# Fitting a nanobody to a bacterial sulfurtransferase

How does a binder hold a surface that is part oily side chains and part bare backbone, with an acidic group alongside? Nonpolar patches call for close shape matching, while polar groups give up their water only at a cost unless a partner takes its place. That was the problem posed by this site on a rhodanese-related sulfurtransferase from Bacillota, approached here with a 118-residue nanobody. All structures and outcomes below came from computation, and none was measured in an experiment.

Target sequence, possibly one domain of the full protein: MSLDFISSKEVLKYIQQGDSVVIDIRDRKSYREGHIPGALSMPFDDFDENAPVLSGYGTIILCCERGATSLLLGRRLSRKGLRVLSIGGGMEAWRGPVV

Starting nanobody: QVKLEESGGGLVQAGGSLRLSCAASGRGFSTYTMGWFRQTPGKERELVAAITPRGGGTHYADSVKGRFTISRDNAKSTVYLQMNSLKPEDTAVYYCAASRWFLLPDYWGPGTQVTVSS

Predicted complex (target, then binder):
Amino acid sequence: MSLDFISSKEVLKYIQQGDSVVIDIRDRKSYREGHIPGALSMPFDDFDENAPVLSGYGTIILCCERGATSLLLGRRLSRKGLRVLSIGGGMEAWRGPVV
Amino acid sequence: QVKLEESGGGLVQAGGSLRLSCAASGRGFSTYTMGWFRQTPGKERELVAAITPRGGGTHYADSVKGRFTISRDNAKSTVYLQMNSLKPEDTAVYYCAASRWFLLPDYWGPGTQVTVSS
Repeated sequence: MSLDFISSKEVLKYIQQGDSVVIDIRDRKSYREGHIPGALSMPFDDFDENAPVLSGYGTIILCCERGATSLLLGRRLSRKGLRVLSIGGGMEAWRGPVV
Repeated sequence: QVKLEESGGGLVQAGGSLRLSCAASGRGFSTYTMGWFRQTPGKERELVAAITPRGGGTHYADSVKGRFTISRDNAKSTVYLQMNSLKPEDTAVYYCAASRWFLLPDYWGPGTQVTVSS
């Protein structure tokens, strides 16, 4: 999973191409205080690995605070056949737009 | 890069049904999240329904949940809205939209009028 980290610029490239979704796995308070535009809030603590939205995109991009939590979740999702990438350094390292 | 055109609007009695279609031309239809929005005079456009690029996930406004169904046919570059149990409150111009960022539309159709009489 750590081998599939991507930078802020790479995330924007995926979004520009379509068929990708950012999923913010931080708690809901952190999401409300600022998140990547268009990101879905799906906190790690109540994450639904079977949510239909996960199969609706070709690439899932996980966003956590610092990167550690997404490793475990990304491995689980990848075993289900989903293509999963993580934002390197999480929201702390994010340099793109925030809403 | 994608051009959208809605069809299937019209006048219908309360309790009736309509099916809206949105034909996309251009490339990349299958990479967009597609949505239906509606607008009445004096109000902002509101999201009615959305569907993921691959069709695995859908979202509906609470006011239409259980009555409306969004679907897509990527081979035909078309998205649909089946509207059942129509109410006068559903009267609006319905717009098709395409988004690369979830629910942040990049492209809009010109809209189609739906009028529900009591």

Residues are numbered sequentially along each chain, without an antibody numbering scheme. In the starting model, the nanobody's CDR1 and CDR2 loops gathered around target Asp19 and Tyr57, while CDR3 covered a largely nonpolar patch including target Leu12, Ile15, Pro37 and Leu40. A script chose the substitutions, and each mutant was made from and compared with the best design so far, the incumbent.

## 1. Thr52 to Pro

Changing Thr52 to Pro in CDR2 improved predicted binding. The threonine had rested against target Val53, Gly56 and Tyr57; the proline kept Gly56 and Tyr57 but let go of Val53. With no new partner to explain the gain, a plausible reading is that proline, whose ring restricts the backbone, steadied the loop in a useful shape. This mutant became the incumbent.

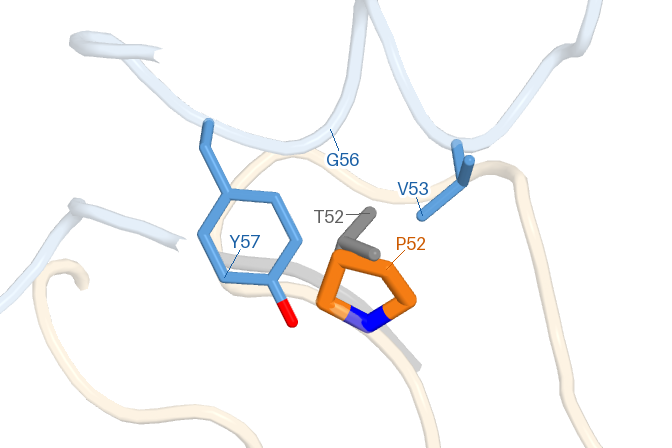
Binder Thr52 to Pro beside target Val53, Gly56 and Tyr57, with the old side chain in gray, the new one in orange and target residues in blue. These views use one predicted model apiece and draw its polar contacts as dashes; only those that persist from model to model count as bonds in the text.

## 2. Arg54 to Leu

With Arg54 changed to Leu in CDR2, predicted binding went down sharply. The arginine had formed a salt bridge with target Asp19, lain against Gly56 and Tyr57, and made a backbone-to-backbone hydrogen bond with that glycine. The mutant could not be placed reliably on the target. Leucine offers nonpolar surface but no charge, so losing the salt bridge was a likely cause.

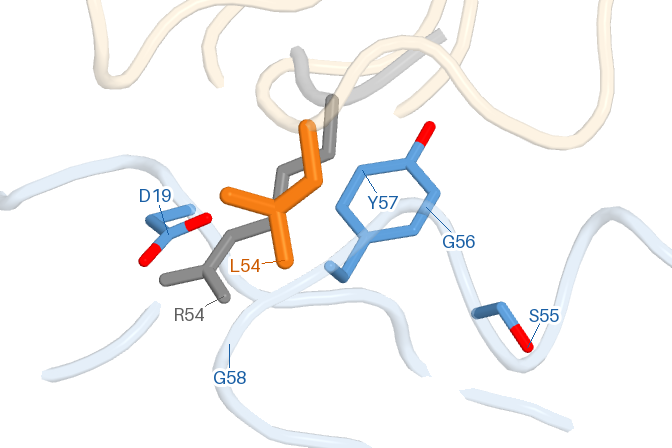
Binder Arg54 to Leu near target Asp19, Gly56 and Tyr57.

## 3. Gly57 to Ala

The predicted result of Gly57 to Ala, set against the incumbent, was a loss. This CDR2 glycine had only grazed target Pro52 and Val53, and alanine's methyl group settled against both. Closer contact thus brought no benefit. The loop may have needed a backbone conformation that glycine adopts more easily than other residues.

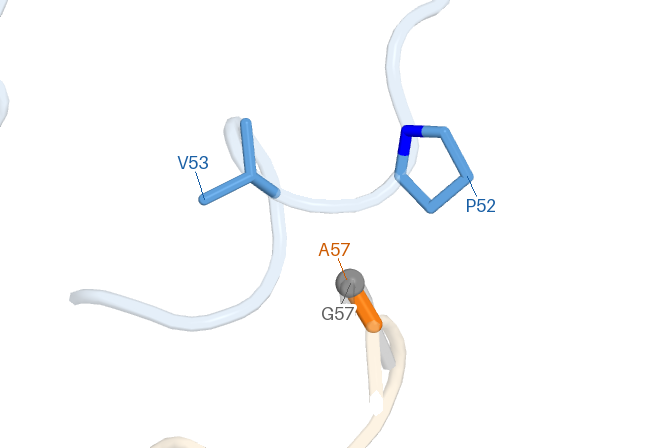
Binder Gly57 to Ala next to target Pro52 and Val53.

## 4. Gly57 to Ile

For modelled engagement of the target, Gly57 to Ile was a setback. Despite its bulk, isoleucine merely brushed target Pro52 and Val53, as glycine had. Over in CDR3, binder Leu104 picked up target Gly38, while Arg100 lost target Ile15 and Trp101 lost target Pro37. With both a small and a large side chain faring worse, glycine's backbone freedom seemed the likeliest explanation.

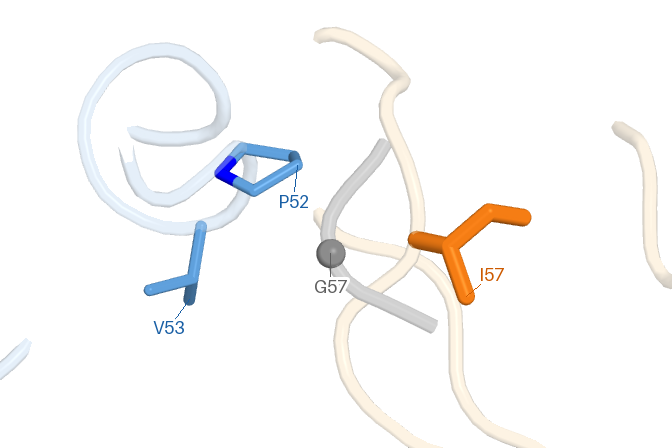
Binder Gly57 to Ile next to target Pro52 and Val53.

## 5. Arg100 to Asp

Arg100 to Asp in CDR3 left the binder's predicted hold far looser. Arginine had lain along target Ile15 and Gln16, and with aspartate no dependable binding arrangement emerged. The arginine had no salt bridge to lose, but its long chain could cover nonpolar surface in a way a short carboxylate cannot. Length and charge changed together, so either may have mattered.

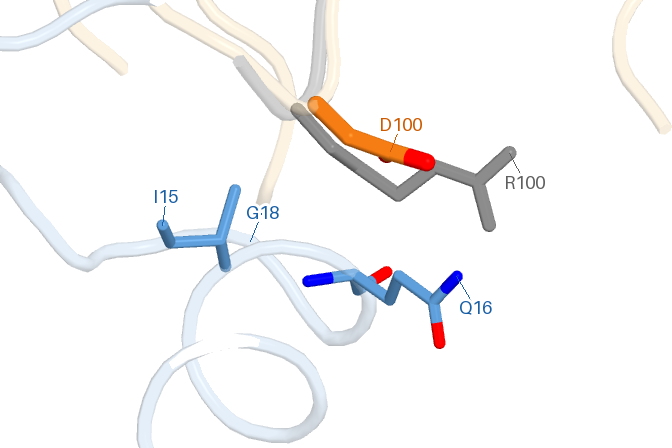
Binder Arg100 to Asp near target Ile15, Gln16 and Gly18.

## 6. Arg54 to Gly

Arg54 to Gly greatly weakened predicted binding. Removing the side chain took away the partner for target Asp19 and the surface that had met target Gly56 and Tyr57, and the model found no convincing complex. Glycine could in principle still make the backbone hydrogen bond, which suggested that this bond alone was not enough.

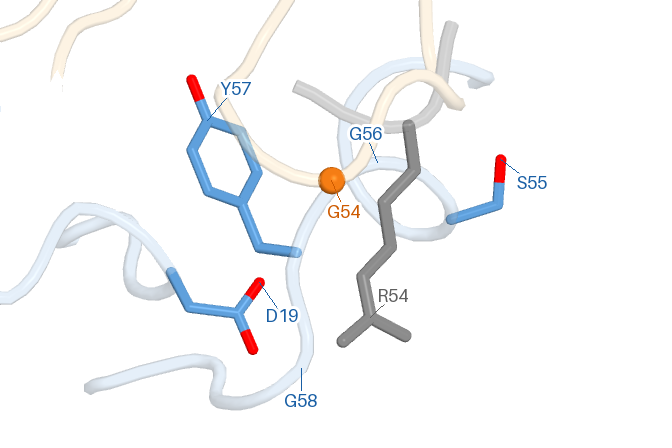
Binder Arg54 to Gly near target Asp19, Gly56 and Tyr57.

## 7. Phe102 to Leu

When Phe102 in CDR3 became Leu, computed binding fell. Both side chains sat against target Gly38 and Leu40, so the identity of the partners did not explain the drop. A flat aromatic ring may cover the exposed backbone of a glycine better than a smaller, branched side chain does.

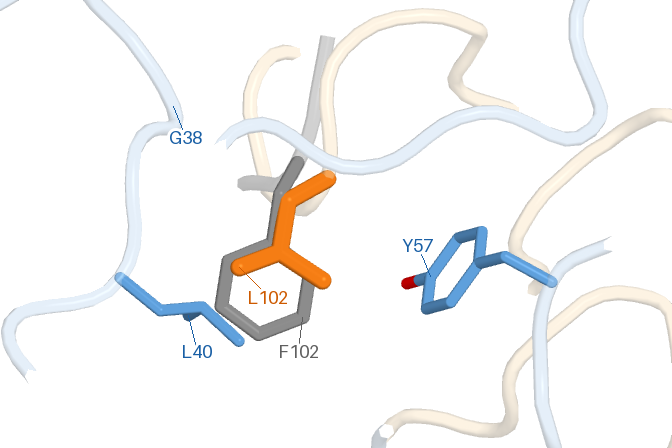
Binder Phe102 to Leu by target Gly38, Leu40 and Tyr57.

## 8. Gly56 to Ser

Gly56 to Ser in CDR2 came out as a predicted gain over the incumbent. The binder's glycine had made only glancing contact with target Pro52. Serine donated a hydrogen bond to that proline's backbone and nestled against target Ser55, a natural fit for a small polar residue. Either contact, or a less flexible loop, could have helped. The new incumbent carried both Pro52 and Ser56.

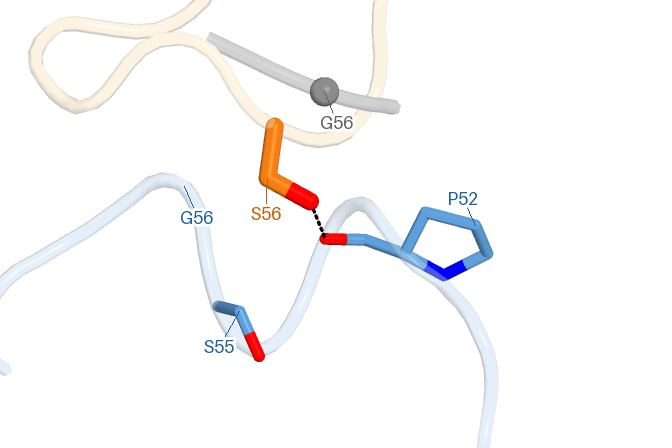
Binder Gly56 to Ser beside target Pro52, Ser55 and Gly56.

## 9. Pro53 to Val

The effect of Pro53 to Val on predicted engagement was a large loss. This CDR2 proline had sat against target Asp19 and Tyr57, immediately before binder Arg54. The valine mutant had no trustworthy docked position. Valine is similar in size and also nonpolar, so the missing ingredient was probably the ring's shape or its restraint on the backbone.

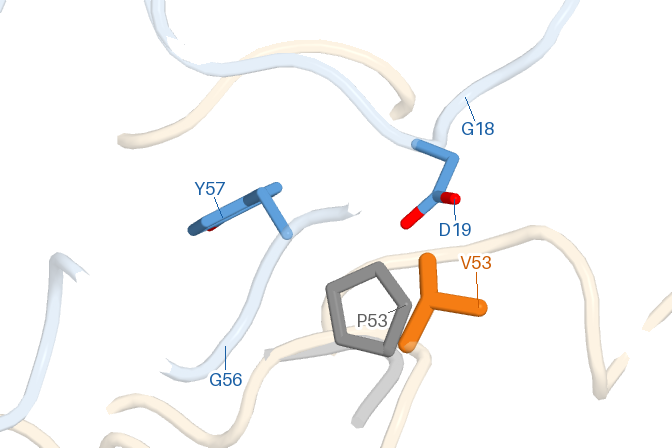
Binder Pro53 to Val near target Gly18, Asp19, Gly56 and Tyr57.

## 10. Pro53 to Ala

Pro53 to Ala made the modelled grip much looser than the incumbent's. Where proline had met target Asp19 and Tyr57, alanine offered only a methyl group, and the complex could not be modelled with confidence. Since alanine is small, crowding was an unlikely explanation for what happened at this position.

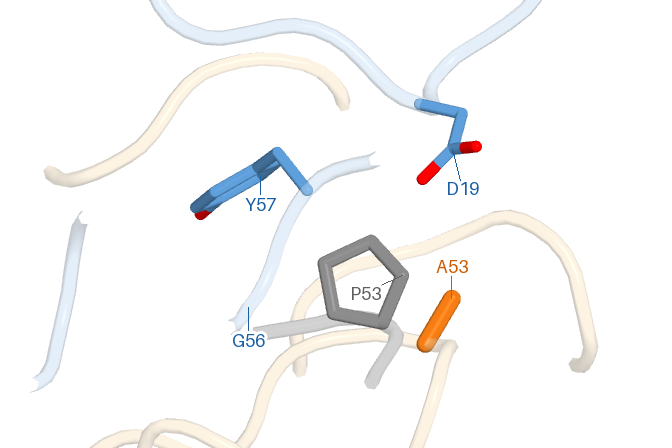
Binder Pro53 to Ala near target Asp19, Gly56 and Tyr57.

## 11. Arg54 to Tyr

Arg54 to Tyr severely weakened predicted binding. In the incumbent, the arginine paired with target Asp19 and now reached target Gly58 as well as Gly56 and Tyr57. With tyrosine, the binder's placement became uncertain. Tyrosine is large and can donate a hydrogen bond, but these traits apparently could not stand in for a flexible, positively charged side chain.

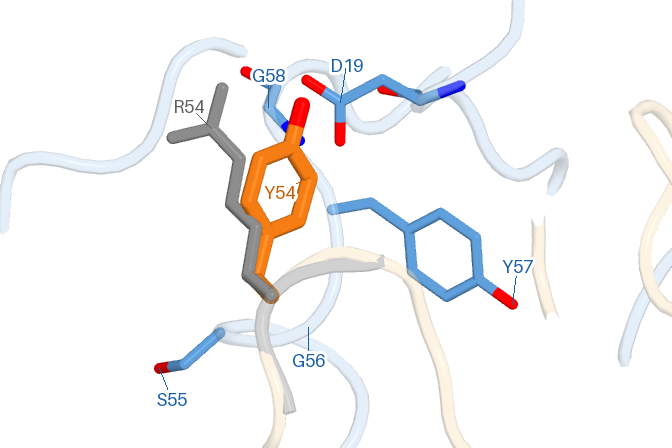
Binder Arg54 to Tyr, laid onto the earlier design's pose, near target Asp19, Gly56, Tyr57 and Gly58.

## 12. Thr31 to Arg

With Thr31 changed to Arg in CDR1, predicted binding stayed roughly put. Arginine kept threonine's contacts with target Gly18 and Asp19, including the backbone-to-backbone hydrogen bond to Asp19. It also reached target Gln17 and hydrogen bonded to the backbones of Gln17 and Gly18.

Meanwhile, binder Arg100 traded target Ile15 for Gly18, and contact with target Gly38 passed from binder Phe102 to Trp101. The new bonds may have only repaid the cost of displacing water and ordering a long side chain. Thr31 stayed.

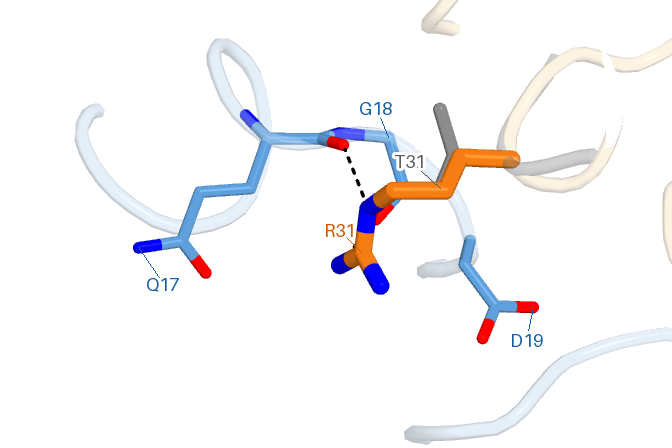
Binder Thr31 to Arg beside target Gln17, Gly18 and Asp19.

## 13. Ser56 to Arg

Compared with the incumbent, Ser56 to Arg was a wash in predicted binding. Arginine still touched target Ser55 but lacked the hydrogen bond to the backbone of target Pro52. That bond therefore looked dispensable. Serine's earlier gain may have owed more to what both residues shared: contact with Ser55 and a backbone less flexible than glycine's. Ser56 was retained.

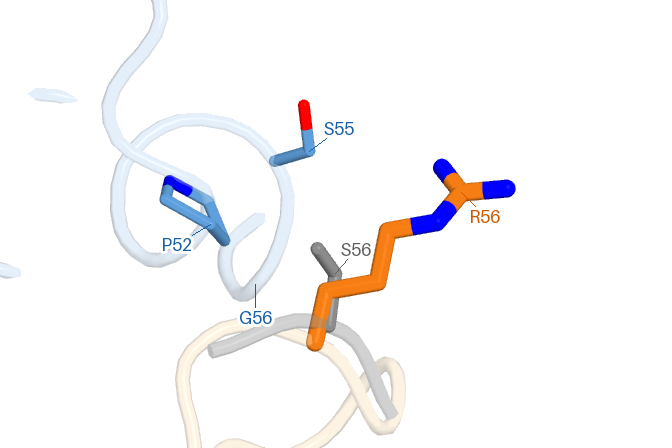
Binder Ser56 to Arg beside target Pro52, Ser55 and Gly56.

## 14. Arg54 to Ala

For computed engagement, Arg54 to Ala was a heavy loss. Alanine could neither pair with target Asp19 nor match arginine's reach across target Gly56, Tyr57 and Gly58, and no credible complex resulted. Leucine, glycine, tyrosine and alanine differ widely in size and shape, but all lack positive charge, strengthening the inference that the salt bridge anchored this loop.

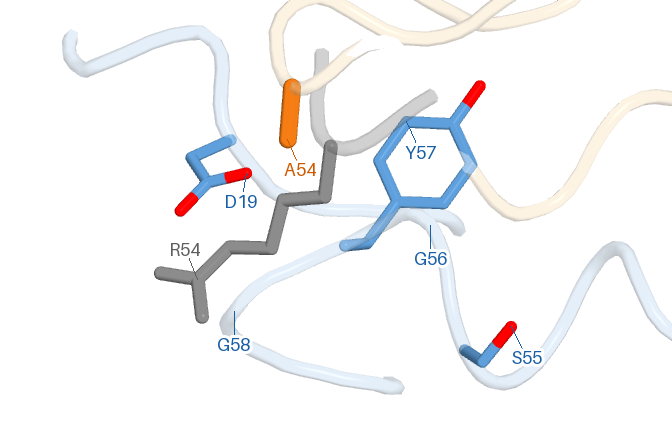
Binder Arg54 to Ala near target Asp19, Gly56, Tyr57 and Gly58.

## 15. Phe102 to Asp

Phe102 to Asp loosened the predicted hold dramatically. The ring that had covered target Gly38 and Leu40 gave way to a small charged group, and the model could not settle on a binding mode. Burying a carboxylate against nonpolar surface is costly. Together with the milder loss from leucine, this suggested a need for hydrophobic bulk, preferably aromatic.

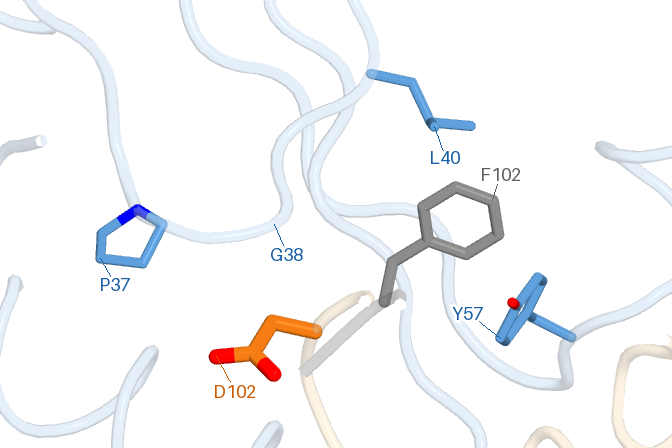
Binder Phe102 to Asp, laid onto the earlier design's pose, by target Pro37, Gly38, Leu40 and Tyr57.

## 16. Thr31 to Ser

Thr31 to Ser had essentially no effect on predicted binding. Serine kept the contact with target Gly18 and the backbone hydrogen bond to target Asp19, though it no longer nestled against that aspartate. Binder Arg100 again swapped target Ile15 for Gly18, and Leu104 took over target Gly38 from Phe102. Threonine, arginine and serine all preserved the backbone bond, which may explain this position's tolerance. The incumbent kept Thr31.

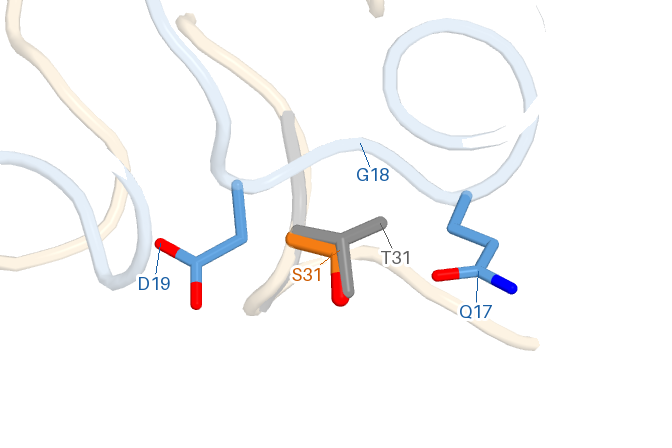
Binder Thr31 to Ser beside target Gln17, Gly18 and Asp19.

## 17. Pro53 to Ile

When Pro53 became Ile, predicted binding dropped steeply. Proline's fit against target Asp19 and Tyr57 was replaced by no interface that could be trusted. Small, medium and larger nonpolar side chains had now all fared alike, pointing to the ring itself, perhaps because it helped aim the neighboring Arg54.

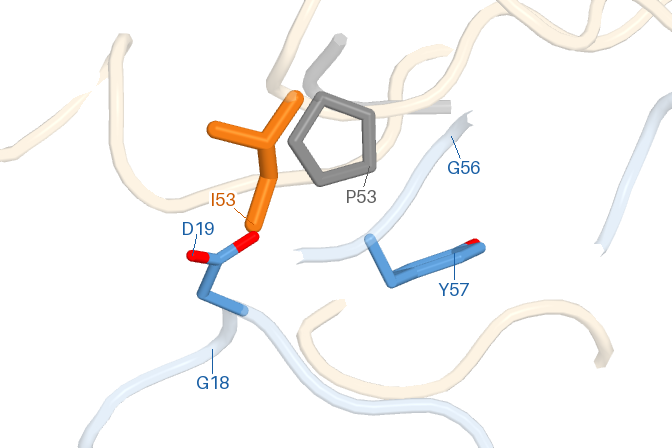
Binder Pro53 to Ile near target Gly18, Asp19, Gly56 and Tyr57.

## 18. Pro52 to Thr

Returning binder Pro52 to Thr was a large predicted loss relative to the incumbent. Threonine regained target Val53 while keeping Gly56 and Tyr57. Binder Ser56 shifted from resting against target Ser55 to hydrogen bonding with it and with the backbone of target Gly56. Binder Leu104 gained target Gly38, but Arg54 lost target Gly58 and Arg100 lost target Ile15.

The added hydrogen bonds did not rescue the mutant, consistent with proline's value lying in loop shape. The gap was wider than in the first mutant's comparison, hinting that Ser56 worked best alongside the proline.

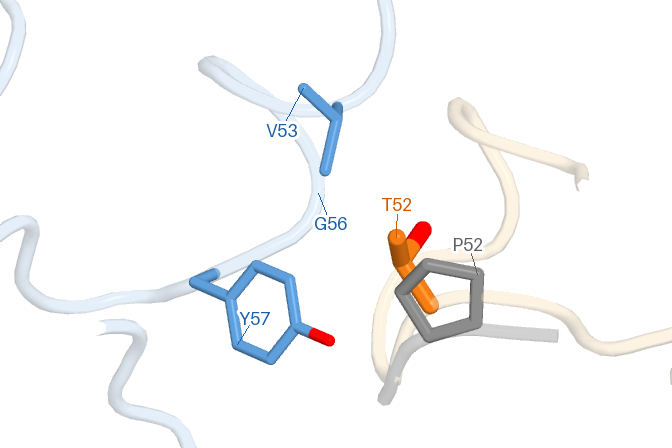
Binder Pro52 to Thr beside target Val53, Gly56 and Tyr57.

## 19. Pro52 to Glu

Binder Pro52 to Glu was a major setback for predicted engagement. Proline had fitted against target Gly56 and Tyr57, whereas the glutamate mutant could not be docked with any certainty. Like threonine, glutamate removed the backbone restraint, and it probably added the penalty of a charge with no nearby partner.

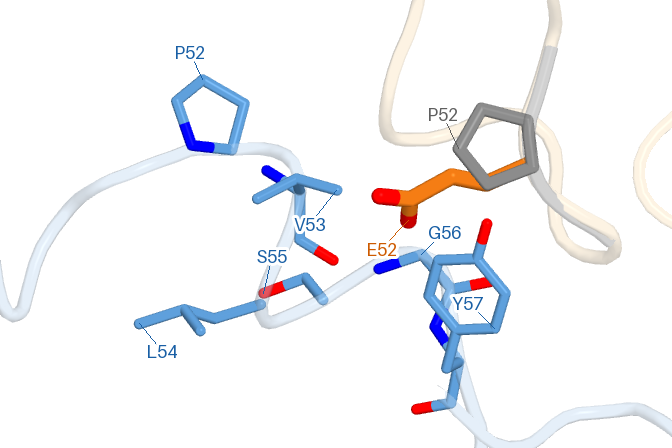
Binder Pro52 to Glu, laid onto the earlier design's pose, near target Val53, Ser55, Gly56 and Tyr57.

## What this target wants from a binder

The best design was mutant 8, carrying Thr52 to Pro and Gly56 to Ser. It was predicted to bind far better than the starting nanobody, although confidence in its modelled interface was only moderate.

Final sequence: QVKLEESGGGLVQAGGSLRLSCAASGRGFSTYTMGWFRQTPGKERELVAAIPPRGSGTHYADSVKGRFTISRDNAKSTVYLQMNSLKPEDTAVYYCAASRWFLLPDYWGPGTQVTVSS

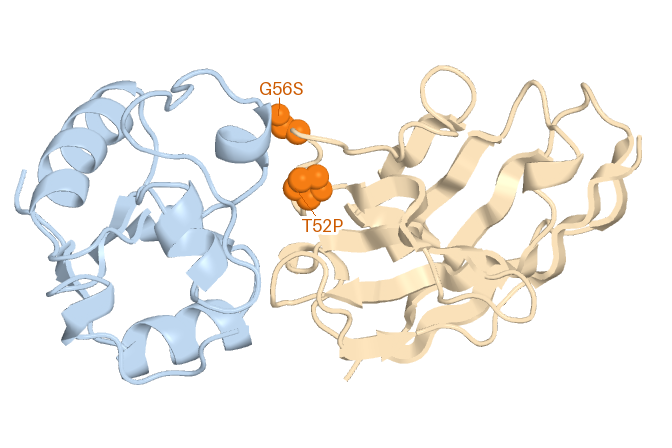
The final complex, with the target in pale blue, the binder in pale orange and the side chains changed from the start, Pro52 and Ser56, as orange spheres.

The predictions favored a firmly shaped CDR2, with prolines at binder positions 52 and 53 against target Tyr57 and Arg54 paired with target Asp19. Binder position 56 did better with serine or arginine than with glycine, while position 57 preferred glycine to either side chain tried.

In CDR3, they favored an aromatic ring at binder position 102, over target Gly38 and Leu40, and arginine over aspartate at position 100. Binder Trp101 covered target Leu12, Ile15, Ile36 and Pro37, Leu104 also met Pro37, and Thr33 in CDR1 hydrogen bonded to target Tyr57, but none of these positions was varied. Binder position 31 accepted short or long polar side chains with its backbone bond to target Asp19 intact.

The models argued against replacing either CDR2 proline, removing the charge at binder position 54, or placing acidic residues at 52, 100 or 102. Extra contacts alone were a poor guide: the predictions favored a well-placed salt bridge, nonpolar cover for the nonpolar patch, and a loop that appeared able to hold its shape.